The target is an N-acetyltransferase of the RimJ/RimL family from Anaerosporobacter, or possibly one domain of that protein.

Target sequence: MEGLLEFKRFSIDDINILYNWANDPETRMNSFHSDKIVYDEHVKWCETRLDVDNIAIYIVYKNDIPVGQLRLEYVDKKAYISYSVDKRYRGIGLGKKIIESIEKNELYKGHHIIELIGEVKEDNLASQKVFEYCLYTKYSKNNRIVFVKRLIK

Starting binder sequence: MFEEIVEIIAKYMTPEELRQLERIRKKLQRIAKKAKESGNKKLYRILKRIIRRIDRILYRASNYYFAVQ

Backbone model:
């Protein structure tokens, strides 16, 4: 199914689906801190981010079905990317489509950024391929792979 | 030097400490917004600088606890 992805800012009603996605065992293993996330800590983390200007958290929909999340964290003219795809929808190219959409939909509009950045564990080859397919430049740094895409002004 | 300090702080920051810093950031943002609206440019500039440093710490610490791929 070749529908466009829809990105909606998360609300209080999305806290549980975000929790389930973040605590998926494969997602934890691919994260820099692999321990399970405590539910109350997750709720508090989300609540502090409902009304701030330095983080945008999106629920990603395909044909009205929530399939994943995208987070853009804005620091010093850079937008740092974090994303995940619901386990049921992995392996069909959604990660690539999510990352491509950041530029195609200009999700950072209104922020004065010059770079998009993804940081990935060395053994997370699937996510590395996503950034490579999206034409990010690869750098190795301190047990992580840093992917950078400079935005043309 | 600041990036080195950020890495150290982020590595040892607990989730509770991260939340406290987030709450401080939120308060500072509200104050900065009021300073901008009232034309207090000096206060606004100082607060934006502090918030920017906090955001670097928050990003790195969140990456240790709540980052996904």
């Amino acid at each position: 199914m070749e529908g466009l992805l829809e990105f909606k800012r998360f609300s209080i009603d999305d806290i549980n689906i975000l929790y389930n996605w973040a605590n998926d065992p494969e997602t934890r293993m691919n994260s820099f801190h692999s321990d399970k996330i405590v539910y109350d800590e997750h709720v508090k983390w989300c609540e502090t981010r409902l009304d701030v200007d330095n983080i945008a958290i999106y629920i990603v929909y395909k044909n009205d079905i929530p399939v994943g999340q995208l987070r853009l964290e804005y620091v010093d003219k850079k937008a740092y990317i974090s994303y995940s795809v619901d386990k049921r929808y992995r392996g069909i190219g959604l990660g690539k489509k999510i990352i491509e959409s950041i530029e195609k939909n200009e999700l950072y509009k209104g922020h004065h950024i010059i770079e998009l950045i993804g940081e990935v564990k060395e053994d997370n080859l699937a996510s590395q391929k996503v950034f490579e397919y999206c034409l990010y430049t690869k750098y190795s740094k301190n047990n992580r792979i840093v992917f950078v895409k400079r935005l043309i002004k | 030097m600041f990036e080195e300090i950020v890495e150290i702080i982020a590595k040892y920051m607990t989730p509770e400490e991260l939340r406290q810093l987030e709450r401080i950031r939120k308060k500072l943002q509200r104050i900065a917004k009021k300073a901008k609206e009232s034309g207090n440019k000096k206060l606004y500039r100082i607060l934006k600088r502090i918030i920017r440093r906090i955001d670097r710490i928050l990003y790195r610490a969140s990456n240790y606890y709540f980052a996904v791929q």

The site on the target includes a helix carrying Glu41, Lys44, Trp45, Thr48 and Arg49, strands carrying Arg71, Glu73, Tyr80, Ser82 and Glu119, and loops around Ser31 to His33 and Asp51 to Asn54. The binder, a 69-residue helical miniprotein, meets it with its second and third helices and a short C-terminal tail. Every structure and outcome described here is computed, and nothing about binding has been measured.

Each trial mutates the working design, the best binder found up to that point. The first is V68G, which is predicted to leave the stability of the complex about the same. In the binder's tail, Val68 lies against target Ala22, Thr27 and Ser82 to Ser84. Glycine gives up this packing but retains the backbone hydrogen bond to Ser82, so the side chain seems less important than its many neighbours suggest. Valine stays.

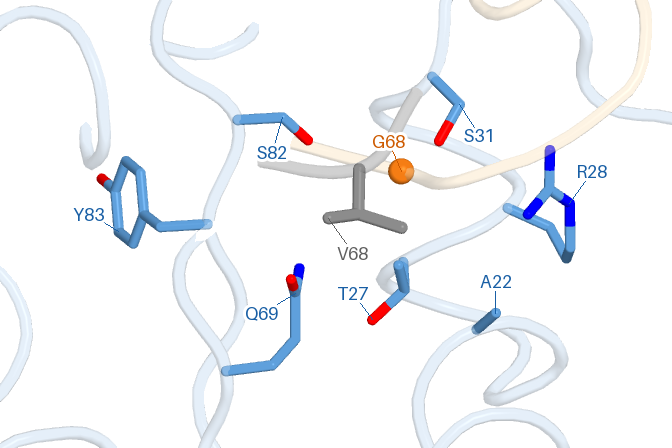
V68G near target Ala22, Thr27, Ser82 and Tyr83, with the old side chain in gray, the new one in orange and target residues in blue. These views use one predicted model apiece and draw its polar contacts as dashes; the description keeps to bonds found in a majority of the models.

The next trial combines R19W, Y59A and S62M, with no appreciable change in predicted stability. Trp19 loses the arginine's salt bridge to target Glu41, and Ala59 loses the tyrosine's contacts with target Tyr80 and Glu119. Met62 trades a hydrogen bond to target Arg49 for packing along Trp45, Arg49, Arg71 and Glu73. Gains and losses may cancel, and none of these mutations is kept.

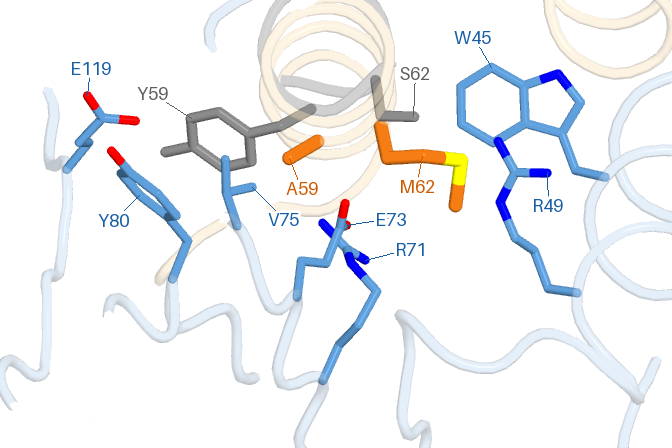
Y59A and S62M among target Trp45, Arg49, Arg71, Glu73, Tyr80 and Glu119.

Together, R25L, Y59F and R60L are predicted to destabilize the complex. The variant has no reliable binding pose, so only the old contacts can guide us. Binder Arg25 forms a salt bridge with target Asp53, while binder Tyr59 and Arg60 both engage target Glu119. The hydrophobic replacements cannot make these polar interactions, a plausible reason for the setback. The set is dropped.

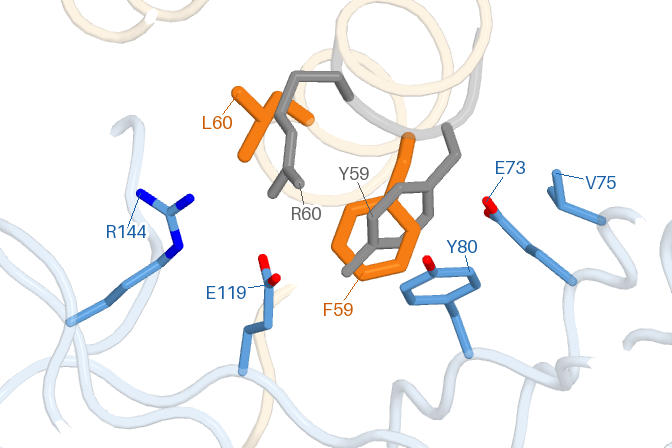
Y59F and R60L beside target Glu73, Tyr80, Glu119 and Arg144.

With R30Q, Y64E and A67T, predicted stability is essentially unchanged. Binder position 30 has no lasting target contact either way. Glu64 rests on target Phe32, where tyrosine made a backbone hydrogen bond with His33. Thr67 packs against target Ser31, and its backbone bond moves from Ser31 to Ser82. The contacts are rearranged without net benefit, and the working design stands.

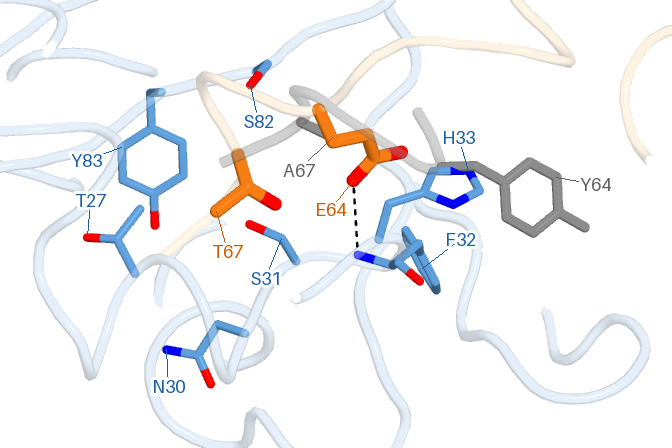
Y64E and A67T near target Ser31, Phe32, His33 and Ser82.

A67G on its own is predicted to stabilize the complex. At the start of the binder's tail, glycine keeps the backbone hydrogen bond to target Ser31 and adds one to Arg28. Binder Phe66 and Val68 gain packing on target Glu41 and Arg71, respectively, although binder Tyr65 and Gln69 lose backbone bonds. Glycine is small and can adopt backbone angles that other residues resist, which may help the tail settle. Gly67 enters the working design.

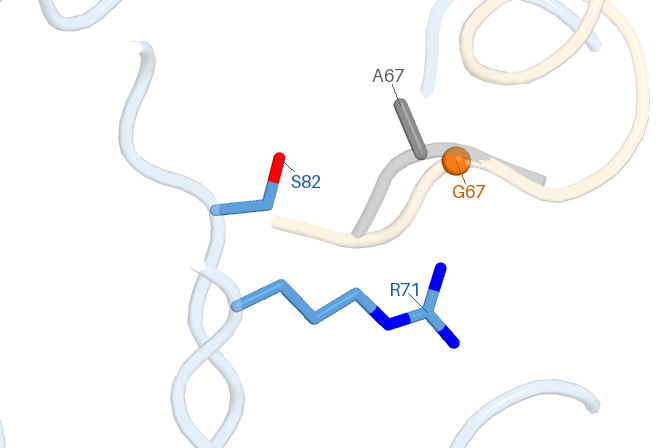
A67G with target Arg71 and Ser82.

The combination of E22Q, D55S and Y64W is predicted to destabilize the complex severely, and it is rejected. Before mutation, binder Glu22 interacts with target Thr48 and Arg49, Asp55 touches target Val75, and Tyr64 lies on target His33. No trustworthy pose emerges afterwards. The bulky tryptophan might crowd the His33 loop, but the three effects cannot be separated.

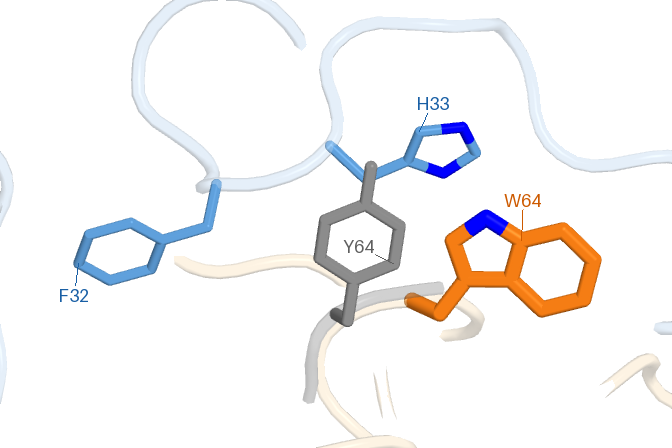
Y64W beside target Phe32 and His33, with the variant laid onto the earlier design's pose.

R52K makes little difference to predicted stability. On the binder's third helix, Arg52 lies against target Asp76, and lysine does the same while forming a salt bridge. Either long, positive side chain appears to suit this acidic neighbour. Arginine is retained.

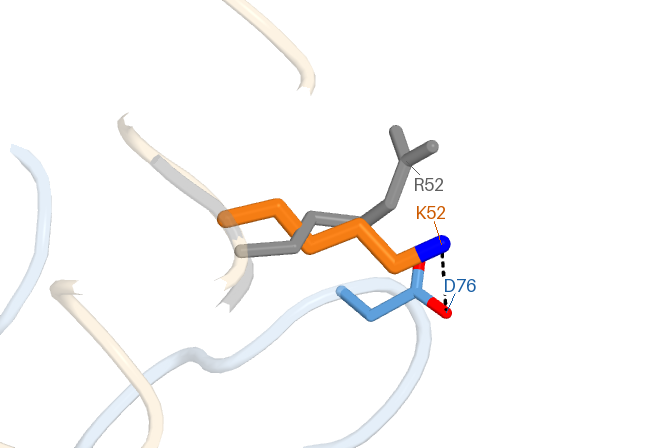
R52K next to target Asp76.

For P15K, D55Q and Y59P, the prediction is a strongly destabilized complex. Binder Pro15 ordinarily touches target Glu41, Asp55 touches target Val75, and Tyr59 spans target Glu73, Tyr80 and Glu119. The variant cannot be placed with confidence. Proline lacks the amide hydrogen that a helix needs, so Pro59 may distort the third helix, although this trial does not isolate it. All three are discarded.

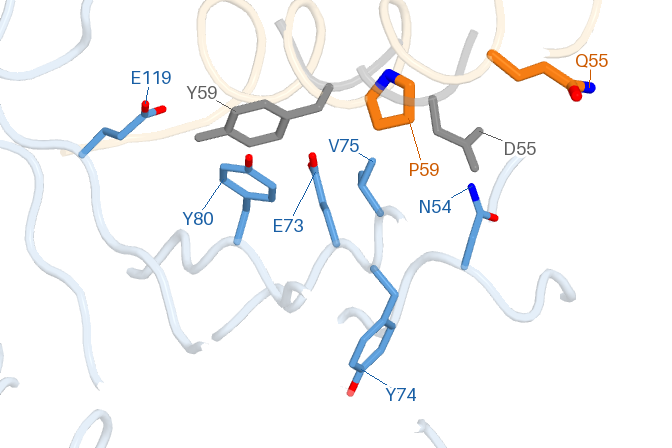
D55Q and Y59P near target Asn54, Glu73, Val75, Tyr80 and Glu119.

G67Q is predicted to destabilize the complex. Glutamine preserves the backbone bonds to target Arg28 and Ser31 and adds hydrogen bonds to Ser31 and the Phe32 backbone. The rest of the binder's tail gains bonds too, so the contacts do not explain the result. Glycine's small size or flexibility may be worth more than these additions, and it stays.

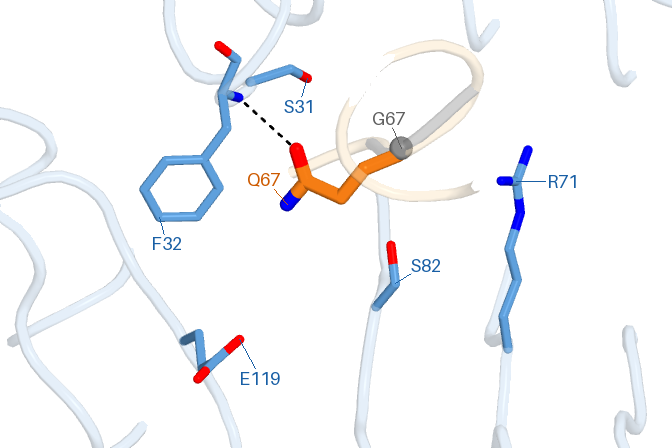
G67Q among target Ser31, Phe32, Arg71, Ser82 and Glu119.

Introducing R19V, E22R and Y64H leaves predicted stability roughly where it was. Val19 still touches target Lys44, but loses the arginine's repulsion from it along with the salt bridge to Glu41. Arg22 replaces an attraction to target Arg49 with a like-charge approach, while reaching Glu73 for a new salt bridge. His64 stays on target His33 and adds a backbone bond. These exchanges may balance, and none is adopted.

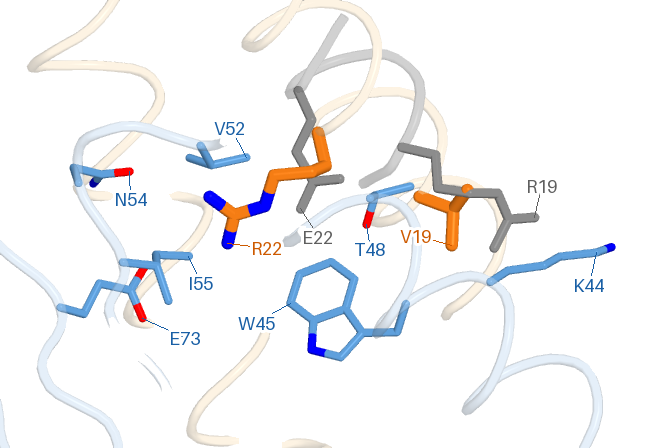
R19V and E22R near target Lys44, Trp45, Thr48 and Glu73.

G67R is predicted to destabilize the complex greatly. Where glycine bonds through its backbone to target Arg28 and Ser31, arginine yields no dependable pose. A long, positive side chain may be hard to fit here, particularly near target Arg71. This agrees with the milder penalty for glutamine, and Gly67 remains.

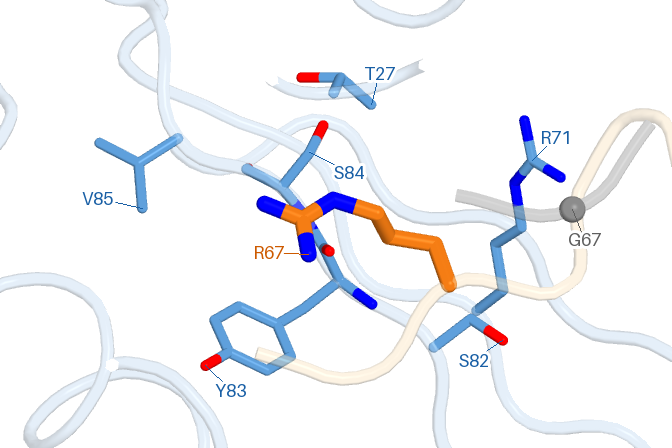
G67R near target Thr27, Arg71 and Ser82 to Val85, with the variant laid onto the earlier design's pose.

E22A is predicted to stabilize the complex. On the binder's second helix, glutamate's hydrogen bond to target Thr48 and salt bridge to Arg49 give way to simple packing on Thr48. One turn along, binder Lys26 gains hydrogen bonds to the backbone of target Glu47 and Leu50 and touches Val52. The smaller residue may let the helix sit more snugly, though similar Lys26 contacts accompanied Arg22 without a net gain. Ala22 joins the working design.

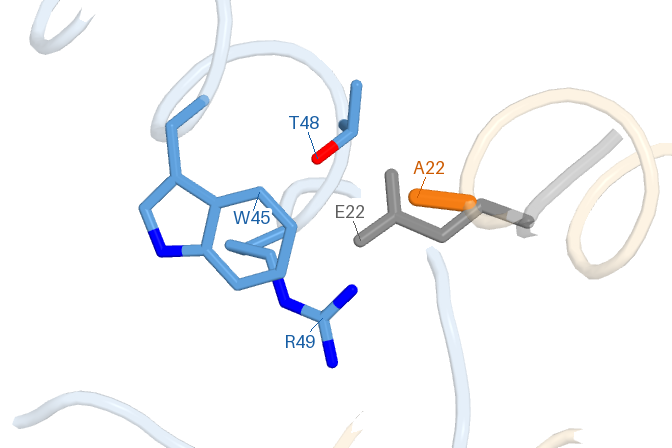
E22A facing target Trp45, Thr48 and Arg49.

The prediction for N63E is a destabilized complex. Asn63, late in the binder's third helix, only grazes target Phe32, Ser82 and Glu119. Glutamate packs on Phe32 and His33 and forms a salt bridge with Arg144, but also approaches the negative Glu119. Meanwhile, binder Tyr65 loses its backbone bond to target His33, and binder Phe66 leaves target Ile37 and Glu41. These costs seem to outweigh the gains, so asparagine is kept.

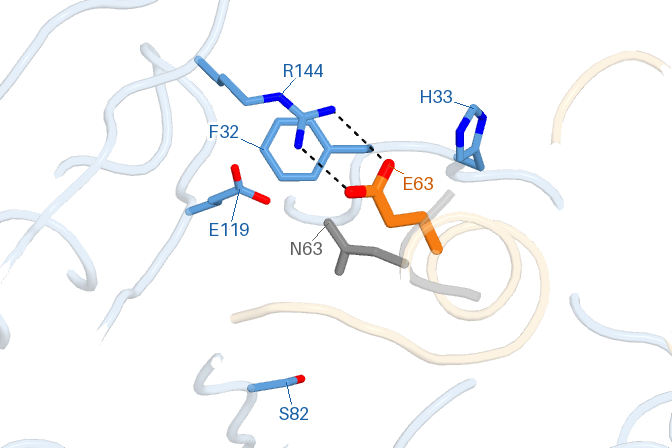
N63E among target Phe32, His33, Glu119 and Arg144.

F66M is predicted to destabilize the complex sharply. At the end of the binder's third helix, Phe66 packs against target Ile37, Glu41 and Trp45 and makes a backbone hydrogen bond to Arg71. Methionine retains only the Trp45 contact, and binder Tyr65, Val68 and Gln69 lose interactions as well. The broad, rigid ring probably anchors this whole segment in a way that a flexible chain cannot. Phenylalanine stays.

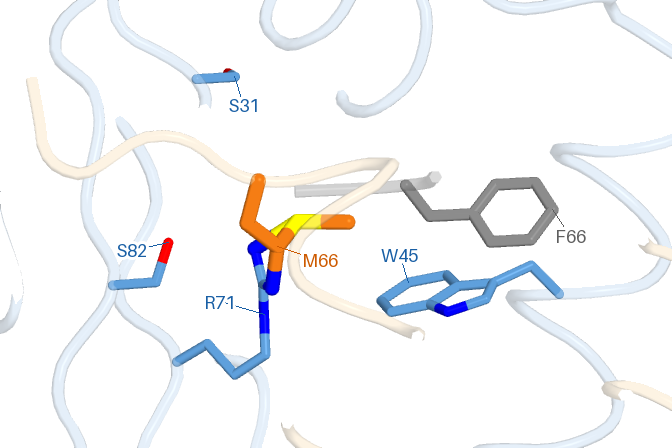
F66M near target Ser31, Trp45, Arg71 and Ser82, with the old binder laid onto the new pose.

N63Y is predicted to destabilize the complex. Tyrosine turns the asparagine's glancing contact with target Phe32 into real packing. As with glutamate, however, binder Tyr65 loses its bond to target His33 and binder Phe66 loses contacts, here with target Glu41 and Arg71. Since an acidic and an aromatic residue both do this, added size may be the shared problem. Asn63 is retained.

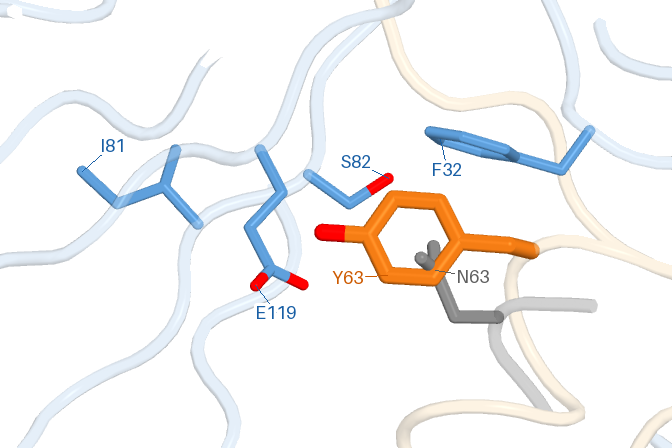
N63Y beside target Phe32, Ser82 and Glu119.

Made together, E7P, R56K and Y65R are predicted to destabilize the complex. Pro7 removes a salt bridge to target Arg144 and may disturb the binder's first helix. Lys56 reproduces the arginine's contacts with target Val75 and Asp76. Arg65 loses the backbone bond to target His33 and merely brushes that region. Positions 7 and 65 are the likelier culprits, and the set is not kept.

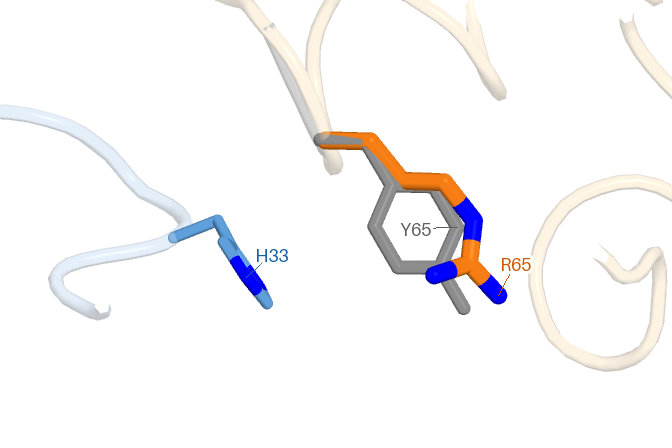
Y65R next to target His33.

The trial of L18I, R19E and Y59R is predicted to stabilize the complex. Ile18 lightly touches target Trp45, where leucine had no consistent contact. Glu19 still packs on target Lys44, now as an opposite charge instead of a like one. Arg59 preserves the tyrosine's packing on target Glu73, Val75 and Tyr80, and turns its hydrogen bond with Glu119 into a salt bridge. Better charge matching is a reasonable explanation, though no single mutation can take the credit. All three are carried forward.

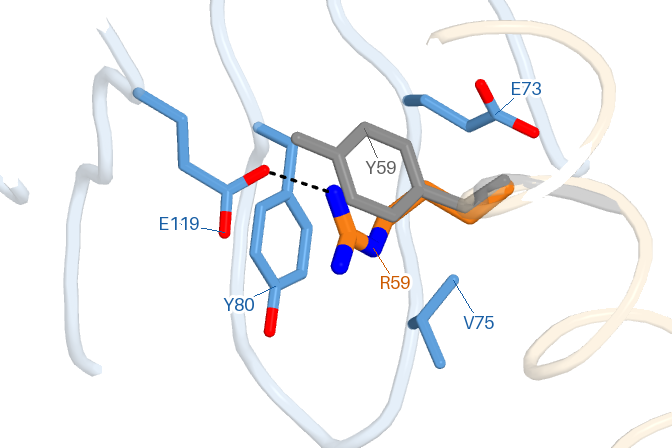
Y59R among target Glu73, Val75, Tyr80 and Glu119.

The best design overall therefore carries L18I, R19E, E22A, Y59R and A67G. Its complex is predicted to be far more stable than the starting one, and its interface is modelled with confidence.

Final binder sequence: MFEEIVEIIAKYMTPEEIEQLARIRKKLQRIAKKAKESGNKKLYRILKRIIRRIDRILRRASNYYFGVQ

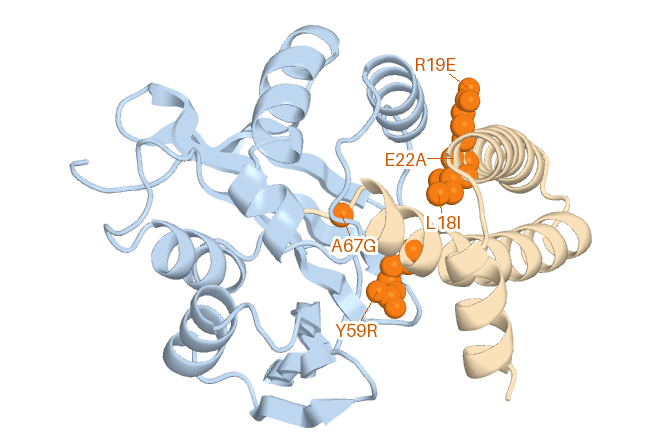
The final complex, with the target in pale blue, the binder in pale orange and side chains that differ from the start as orange spheres.

For this target, the predictions favor a binder anchored by the end of its third helix and its tail. Position 66 calls for an aromatic ring against target Ile37 and Trp45, and position 67 for glycine. Binder residues 64 to 69 supply backbone hydrogen bonds to the target's Arg28 to His33 segment and nearby strands, while the Val68 side chain appears dispensable. Position 63 does best with the modest asparagine.

Along the helices, the predictions favor alanine at binder position 22, facing target Thr48, and positive side chains at 25 and 56, facing target Asp53 and Asp76. They also favor Glu19 beside target Lys44 and Arg59 beside target Glu119, although these were tested only together with Ile18. The changes to avoid are long side chains at 67, larger ones at 63, loss of the ring at 66 and, less certainly, prolines within helices or hydrophobic replacements opposite the target's acidic residues. Extra contacts at one position can be a poor trade when they loosen the anchoring segment.